# A nanobody against a Pontimonas death-on-curing toxin

The target is a type II toxin-antitoxin system death-on-curing family toxin from Pontimonas sp.

Target sequence: MTRFLDLEDALRQVKYLGFHVRDLGLLQGCLARPETTLFGEEAYSTLSHKAAALLHSVATSHPLIDGNKRTAWALLVTFLAMNDREVITSADEGLEFVLAVATNTLELDEIAQWLSDRLEVSPLH

Starting nanobody, numbered sequentially along the chain: DVQLVESGGGLVQAGGSLRVSCAASGRTKSIEQMGWFRQAPGKEREFVAAIFVENGATYYADSVKGRFTISRDSAKNTVYLQMNSLKPEDTAVYYCAAELVPPFGETTPFINEVYWGQGTQVTVSS

A model of the two together, with the target as the first chain:
Amino acid sequence: MTRFLDLEDALRQVKYLGFHVRDLGLLQGCLARPETTLFGEEAYSTLSHKAAALLHSVATSHPLIDGNKRTAWALLVTFLAMNDREVITSADEGLEFVLAVATNTLELDEIAQWLSDRLEVSPLH
Amino acid sequence: DVQLVESGGGLVQAGGSLRVSCAASGRTKSIEQMGWFRQAPGKEREFVAAIFVENGATYYADSVKGRFTISRDSAKNTVYLQMNSLKPEDTAVYYCAAELVPPFGETTPFINEVYWGQGTQVTVSS
């Protein structure tokens, strides 16, 4: 069963990173996006698609005054960790990926595939 | 209640394009999402595309991604499905659907209701 970030989890991360919320309702909507249903069926059926929806939503909706890309990545990492996964990438590759997501140059399926190719079971769990 | 009226179906050659429309009337302010389903003879009705009213987000079945585009004209309460690069496998009756949220203050189970149109036939010849 997939575990999802709630608003309290996200606000804790935002405060820890030193950023500020611009629109609380928008942030809550970003966190709910992975759970979207289409006439009773999950819109994002795999962990990678749910993670992709979360990352894309935060990176492009700008729920924070600042640090939206960095926060989007941090929330992604936290979401995956809650689900016993970690994403393995170099710093340069990860930055390039997040920039591509934030500028809408990748389709959601491409974001999910990028993540799927780099996901590993977390050794701490 | 909501009424949904589809139009624009017809016969088209493989590789061609067609646009179907669905006009909504009645209690349209309660609509949360609108979408298209299709049913070929002898098959179950299958999801094609959906669009959310609040933010305009769109979703597609894998079989139509890159070929079909759903859009909405909020002023006319109308959704469209632009179907490009049509294949014989796309032949079906296309149904419009709307999912409505329950009225505020309901004490009964909060199950959204789905309303359906009568359907419009799309036939793709080889």
């Amino acid at each position: 069963m997939t575990r999802f970030l709630d608003l309290e989890d996200a606000l804790r991360q935002v405060k820890y990173l030193g950023f500020h919320v611009r629109d609380l309702g928008l942030l809550q909507g970003c966190l709910a996006r992975p759970e979207t249903t289409l006439f009773g069926e999950e819109a994002y059926s795999t962990l990678s698609h749910k993670a992709a929806a979360l990352l894309h939503s935060v990176a492009t909706s700008h729920p924070l005054i600042d640090g939206n890309k960095r926060t989007a990545w941090a929330l992604l990492v936290t979401f995956l960790a809650m689900n016993d996964r970690e994403v393995i990438t170099s710093a340069d590759e990860g930055l390039e990926f997040v920039l591509a997501v934030a500028t809408n140059t990748l389709e959601l399926d491409e974001i999910a595939q990028w993540l799927s190719d780099r996901l590993e079971v977390s050794p701490l769990h | 209640d909501v009424q949904l009226v589809e139009s624009g179906g017809g016969l088209v050659q493989a590789g061609g394009s067609l646009r179907v429309s669905c006009a909504a009337s009645g209690r349209t302010k309660s609509i949360e999402q609108m979408g298209w389903f299709r049913q070929a003879p002898g098959k179950e009705r299958e999801f094609v595309a959906a669009i959310f009213v609040e933010n305009g987000a769109t979703y597609y079945a894998d079989s139509v991604k890159g070929r079909f585009t759903i859009s909405r004209d909020s002023a006319k309460n109308t959704v469209y499905l632009q179907m490009n690069s049509l294949k014989p496998e796309d032949t079906a009756v296309y149904y419009c659907a709307a999912e409505l949220v329950p009225p505020f203050g309901e004490t009964t189970p909060f199950i959204n209701e789905v309303y359906w149109g009568q359907g419009t036939q799309v036939t793709v010849s080889s």

Every structure here is a prediction, and every verdict on binding is computed from those structures rather than measured.

## CDR1 and CDR2 at the target's loops

Following Gln33Ile + Ala50Tyr + Tyr59Gln, the complex is predicted to be less stable than with the parent, meaning the best design so far, here the starting nanobody. In the parent, Gln33 of CDR1 hydrogen-bonds to the backbone of target Thr37 and rests against target Phe39. In CDR2, Ala50 just grazes target Leu38 and Phe39, while Tyr59 lies against target Leu38, Ala43 and Tyr44 and hydrogen-bonds to Tyr44. The mutant cannot be placed reliably, so its contacts are unknown. Isoleucine has no side-chain hydrogen bond to offer, glutamine lacks a ring, and tyrosine may crowd position 50. Any of these could be responsible, and the parent stays.

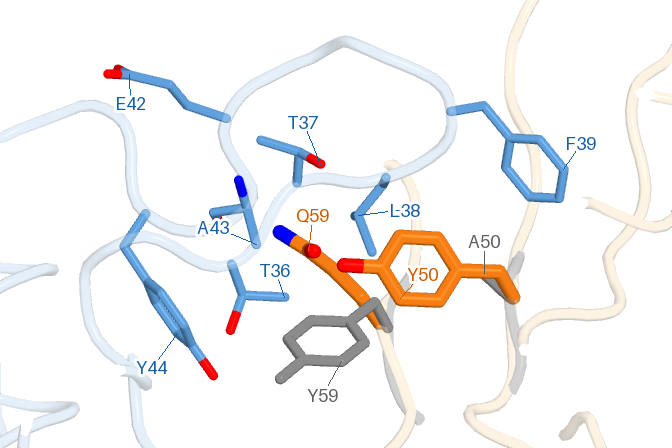
Tyr59Gln and Ala50Tyr overlaid on the parent's pose, with old side chains gray, new ones orange, and target residues including Leu38, Phe39 and Tyr44 blue. Only one of the repeated predictions is pictured each time, with dashes for its possible hydrogen bonds; the text follows the consensus of the predictions, so the two can differ.

## Around the edges of the interface

Ala57Asp + Phe110Lys may render the nanobody a more potent binder than the parent. Neither position 57 in CDR2 nor 110 in CDR3 touches the target consistently, before or after. Both exchange a nonpolar side chain for a charged one, which might suit solvent exposure, but the contacts do not explain the gain. This mutant becomes the parent.

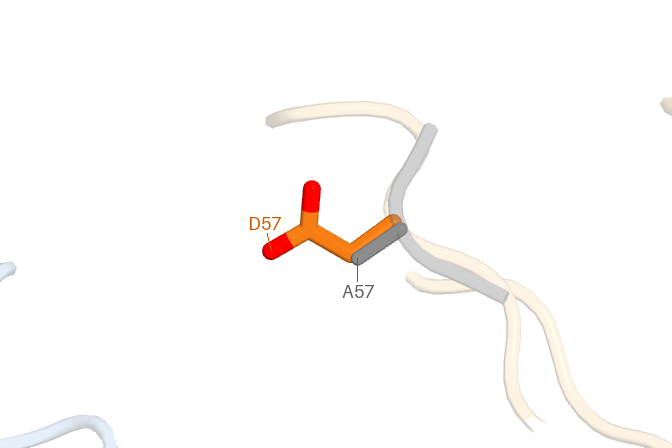
Ala57Asp, with no target residue near enough to draw.

Against that parent, the Glu54Lys + Phe104Ser mutant wins on predicted affinity by a wide margin. One mutation reverses a charge in CDR2 and the other removes an aromatic ring from CDR3, yet neither the old nor the new residues make a lasting contact with the target. The effect may be indirect, through loop conformation or overall charge, and cannot be assigned to either one. Both are carried forward.

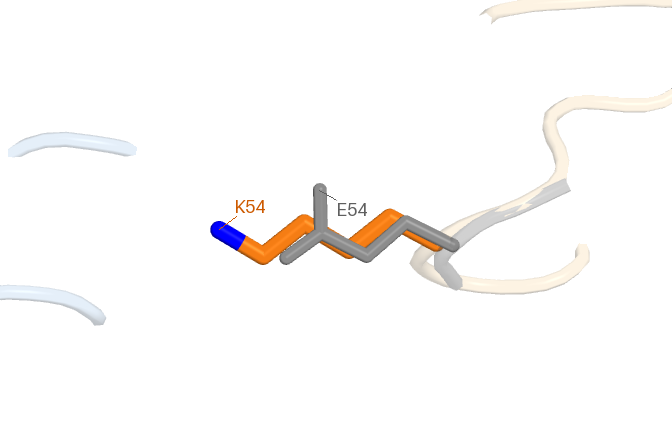
Glu54Lys, with no target residue within drawing range.

Predicted binding with Glu32Asn + Pro109Glu + Val114Thr improves. Positions 32 in CDR1 and 109 in CDR3 remain without steady contacts. Val114, also in CDR3, leans on target Phe39, and threonine does the same, keeping the branched shape while replacing a methyl with a hydroxyl. That suggests the spot tolerates some polarity, although it does not account for the improvement. All three mutations pass into the new parent.

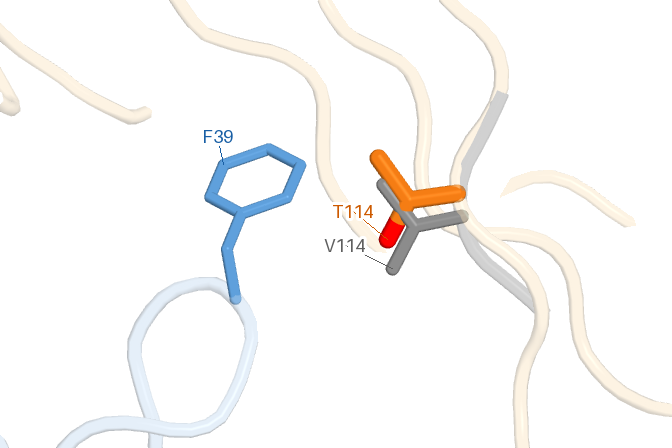
Val114Thr beside target Phe39.

## The surfaces facing target Leu38, Phe39 and Tyr44

Phe52Thr + Tyr59Thr + Glu99Phe makes for a much worse binder in the model. In the parent, Phe52 of CDR2 covers target Thr36 and Leu38, Tyr59 now reaches Thr36 as well as its earlier partners, and Glu99 of CDR3 sits against target Phe39. No trustworthy pose emerges for the mutant. Threonines are probably too short to replace the two rings, and a new ring at 99 may not fit. The parent is retained.

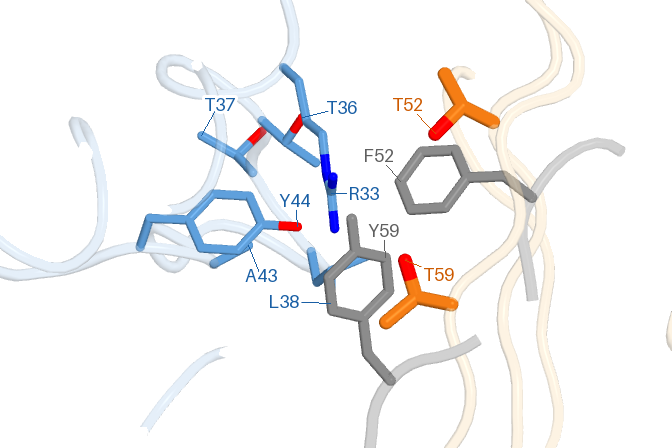
Tyr59Thr and Phe52Thr near target Thr36, Leu38, Ala43 and Tyr44.

Following Met34Val + Tyr59Leu, the modelled complex is far less stable. Position 34 in CDR1 only brushes target Phe39 with either side chain. Leu59 still meets target Ala43 and Tyr44, but loses Thr36, Leu38 and the hydrogen bond. Salt bridges form from binder Asp57 to target Arg33 and from binder Lys65 to target Asp109, without rescuing the mutant, which is dropped. The reduced reach at 59 is a plausible cause, though valine could also disturb the nanobody's own packing.

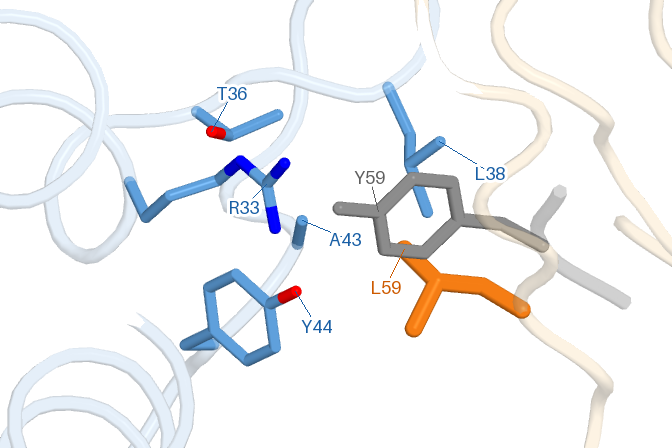
Tyr59Leu among target Arg33, Thr36, Leu38, Ala43 and Tyr44.

Gly35Phe + Glu99Asp may leave the nanobody far less potent at binding than the parent. Gly35 of CDR1 lies at the very limit of contact with target Phe39, so a ring there could take up room that the target needs. Aspartate keeps the charge of Glu99 but shortens the chain that rests on Phe39. With no dependable pose, both explanations remain guesses, and neither mutation is kept.

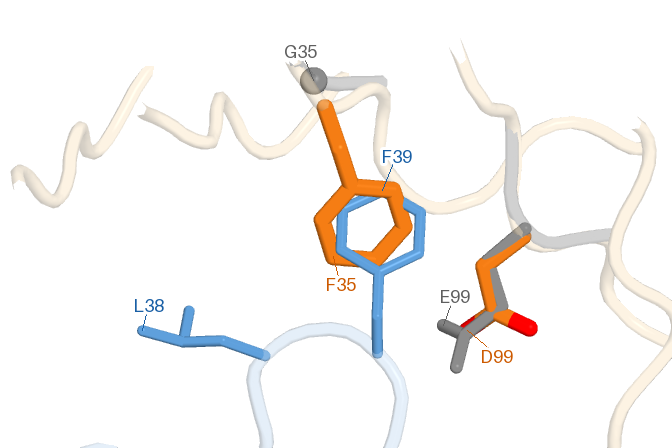
Glu99Asp and Gly35Phe superposed on the parent's pose, beside target Leu38 and Phe39.

Against the parent, the Phe52Leu + Tyr59Asp mutant loses heavily on predicted affinity. Its position on the target is uncertain, and it has given up both CDR2 rings that lay against target Thr36 and Leu38. Leucine preserves hydrophobicity but not the flat face, while aspartate would put a short, charged group on a largely nonpolar patch. The parent stands.

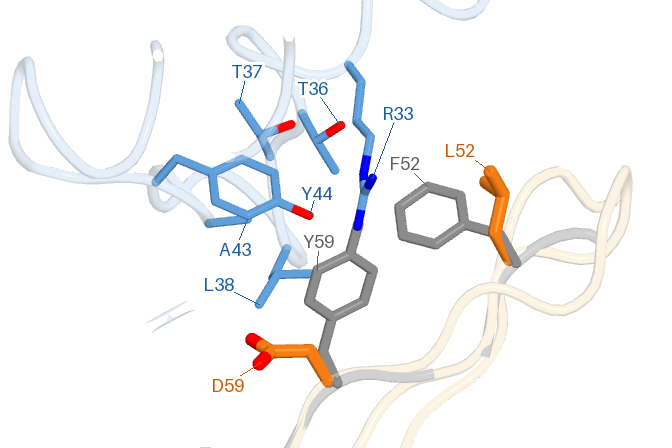
Tyr59Asp and Phe52Leu laid onto the parent's pose, near target Thr36, Leu38, Ala43 and Tyr44.

Computed binding with Gly35Ser + Thr114Pro worsens sharply. Both positions face target Phe39, Gly35 marginally and Thr114 directly, and the mutant finds no convincing pose. Even serine may be too much at 35, or proline, which restricts the backbone and removes its amide hydrogen, may distort the end of CDR3. Both are discarded.

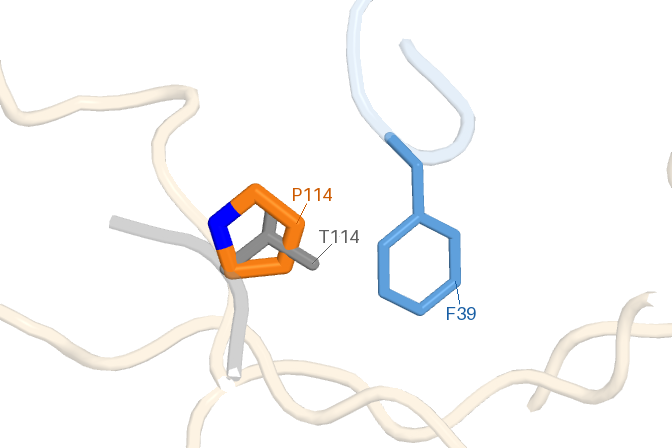
Thr114Pro overlaid on the parent's pose next to target Phe39.

Gln33Lys + Ala98Trp makes for a much poorer predicted binder. Lys33 preserves the hydrogen bond to the backbone of target Thr37 and the contact with Phe39, and even adds one with Leu38. Trp98 in CDR3, like the alanine, scarcely meets Phe39. These contacts do not explain the loss, which might come from the new positive charge or from fitting tryptophan into the base of CDR3. The parent is unchanged.

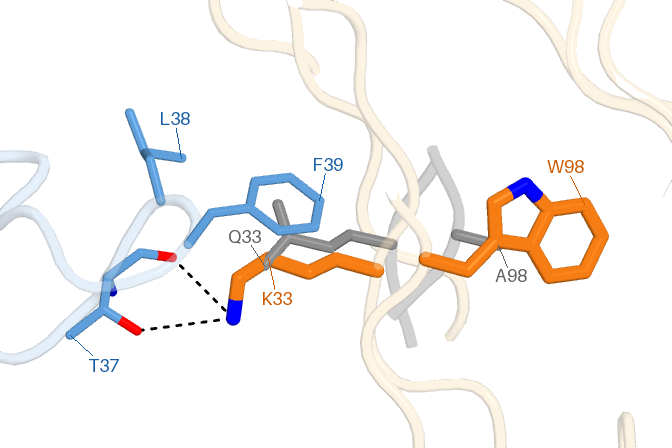
Gln33Lys and Ala98Trp with target Thr37, Leu38 and Phe39.

## The flanks of CDR2 and CDR3

Following Thr58Lys + Gly105Ala, the predicted complex is about as stable as the parent's. Neither position 58 in CDR2 nor 105 in CDR3 engages the target steadily in either design, which fits an added charge and methyl group making little difference. The parent is kept.

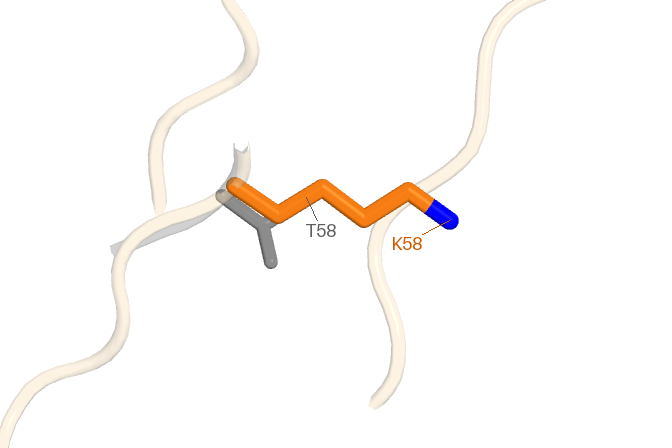
Thr58Lys, with no target residue close enough to show.

## The Phe39 cradle and the Tyr59 patch

Gln33Tyr + Ala97Met + Glu99Trp may make the nanobody a much less potent binder. All three original side chains, including Ala97 in CDR3, press against target Phe39, and all three replacements are bulkier. The mutant cannot be docked with confidence. It may overfill the space around that ring and lose the Gln33 hydrogen bond too, and it is set aside.

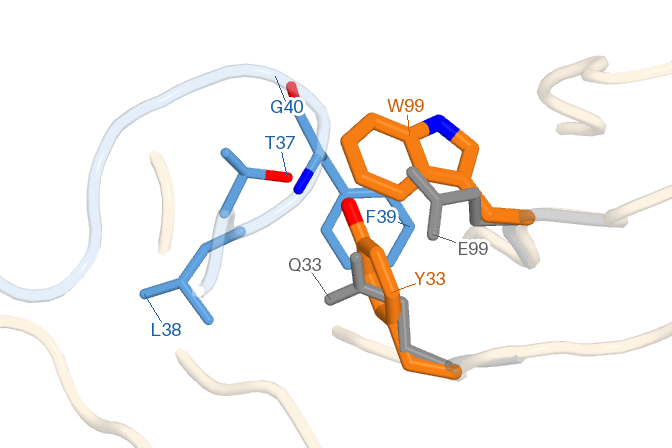
Gln33Tyr and Glu99Trp placed on the parent's pose, near target Thr37, Leu38, Phe39 and Gly40.

Against the parent, the Ala50Val + Tyr59Phe + Thr114Asp mutant loses on computed affinity. Val50 makes fuller contact with target Leu38 and Phe39 than alanine does, and Asp114 still meets Phe39. Phe59 holds on to target Leu38, Ala43 and Tyr44, but loses Thr36 and, lacking a hydroxyl, the hydrogen bond. That loss, or a charge beside Phe39, may outweigh the extra packing, if that packing helps at all. The parent remains.

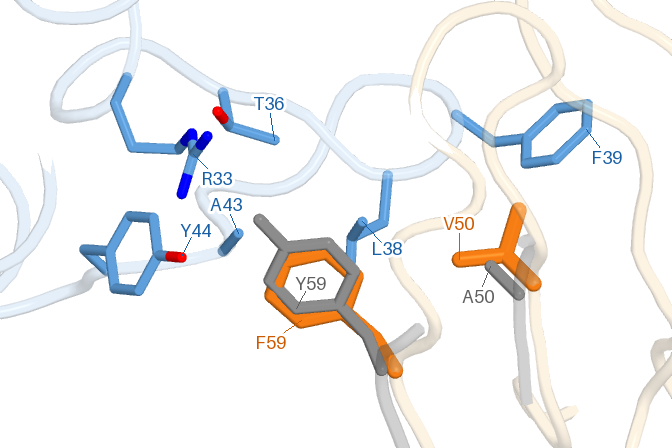
Tyr59Phe and Ala50Val near target Thr36, Leu38, Phe39, Ala43 and Tyr44.

Predicted binding with Ala50Ile + Tyr59Trp + Glu99Ile worsens greatly. No reliable pose replaces the parent's contacts with target Leu38, Phe39 and Tyr44. Positions 50 and 59 both gain bulk near Leu38, tryptophan lacks the tyrosine hydroxyl, and a branched hydrophobe replaces the flexible Glu99. Shape probably matters more here than added hydrophobicity, and none of these is adopted.

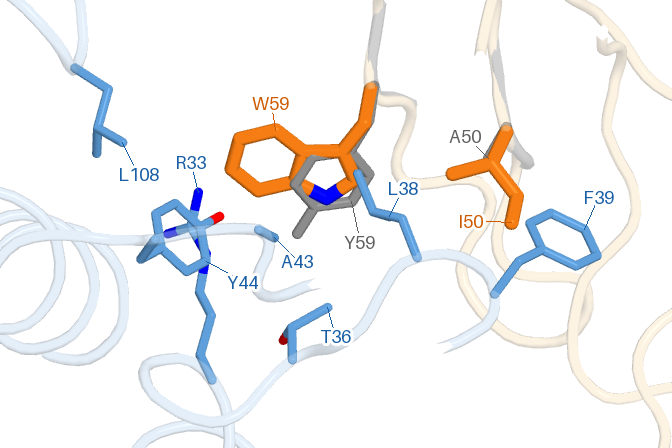
Tyr59Trp and Ala50Ile superposed on the parent's pose, with target residues including Leu38, Phe39 and Tyr44.

Tyr59Leu + Thr114Pro is expected to make a far worse binder. The pose is again uncertain, with the parent's contacts to target Tyr44 and Phe39 both put at risk. Each mutation has already appeared in a much weaker predicted binder, but never alone, so their separate costs are unknown. The parent is retained.

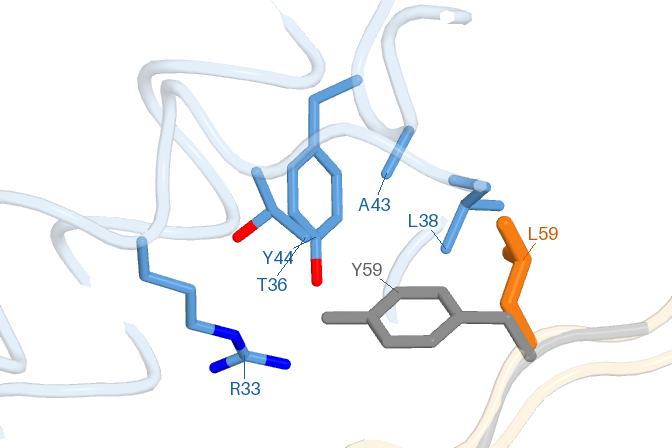
Tyr59Leu laid onto the parent's pose, near target Thr36, Leu38, Ala43 and Tyr44.

## What the target asks of a binder

The best design carries Glu32Asn + Glu54Lys + Ala57Asp + Phe104Ser + Pro109Glu + Phe110Lys + Val114Thr. It has a confidently modelled interface and is predicted to bind far better than the starting nanobody.

Final sequence: DVQLVESGGGLVQAGGSLRVSCAASGRTKSINQMGWFRQAPGKEREFVAAIFVKNGDTYYADSVKGRFTISRDSAKNTVYLQMNSLKPEDTAVYYCAAELVPPSGETTEKINETYWGQGTQVTVSS

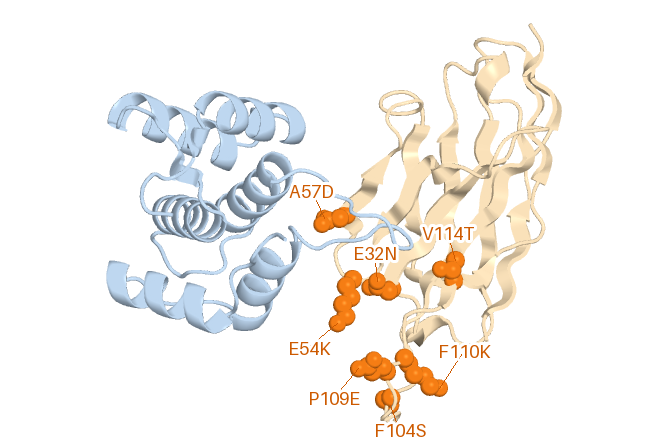
The final complex, with the target pale blue, the binder pale orange and side chains that differ from the start as orange spheres.

The predictions favor a binder that cradles target Phe39 with Gln33, framework Phe37, Ala97, Glu99 and Thr114, and covers target Leu38 with framework Phe47, Phe52 and Tyr59. They favor keeping an aromatic ring at 52, glutamine at 33 to bond with the target's Thr37 backbone, and tyrosine at 59 to pack against and bond with target Tyr44. Alongside these, they favor small residues at 35, 50, 97 and 98, glutamate at 99 and a compact branched side chain at 114.

Extra bulk around target Phe39, proline at 114, and any tested replacement of Tyr59 or Glu99 all accompany weaker predicted binding, though always in combination with other mutations. The predicted gains come with the central contacts preserved and with polar or charged residues placed mostly at loop positions that make no steady contact with the target.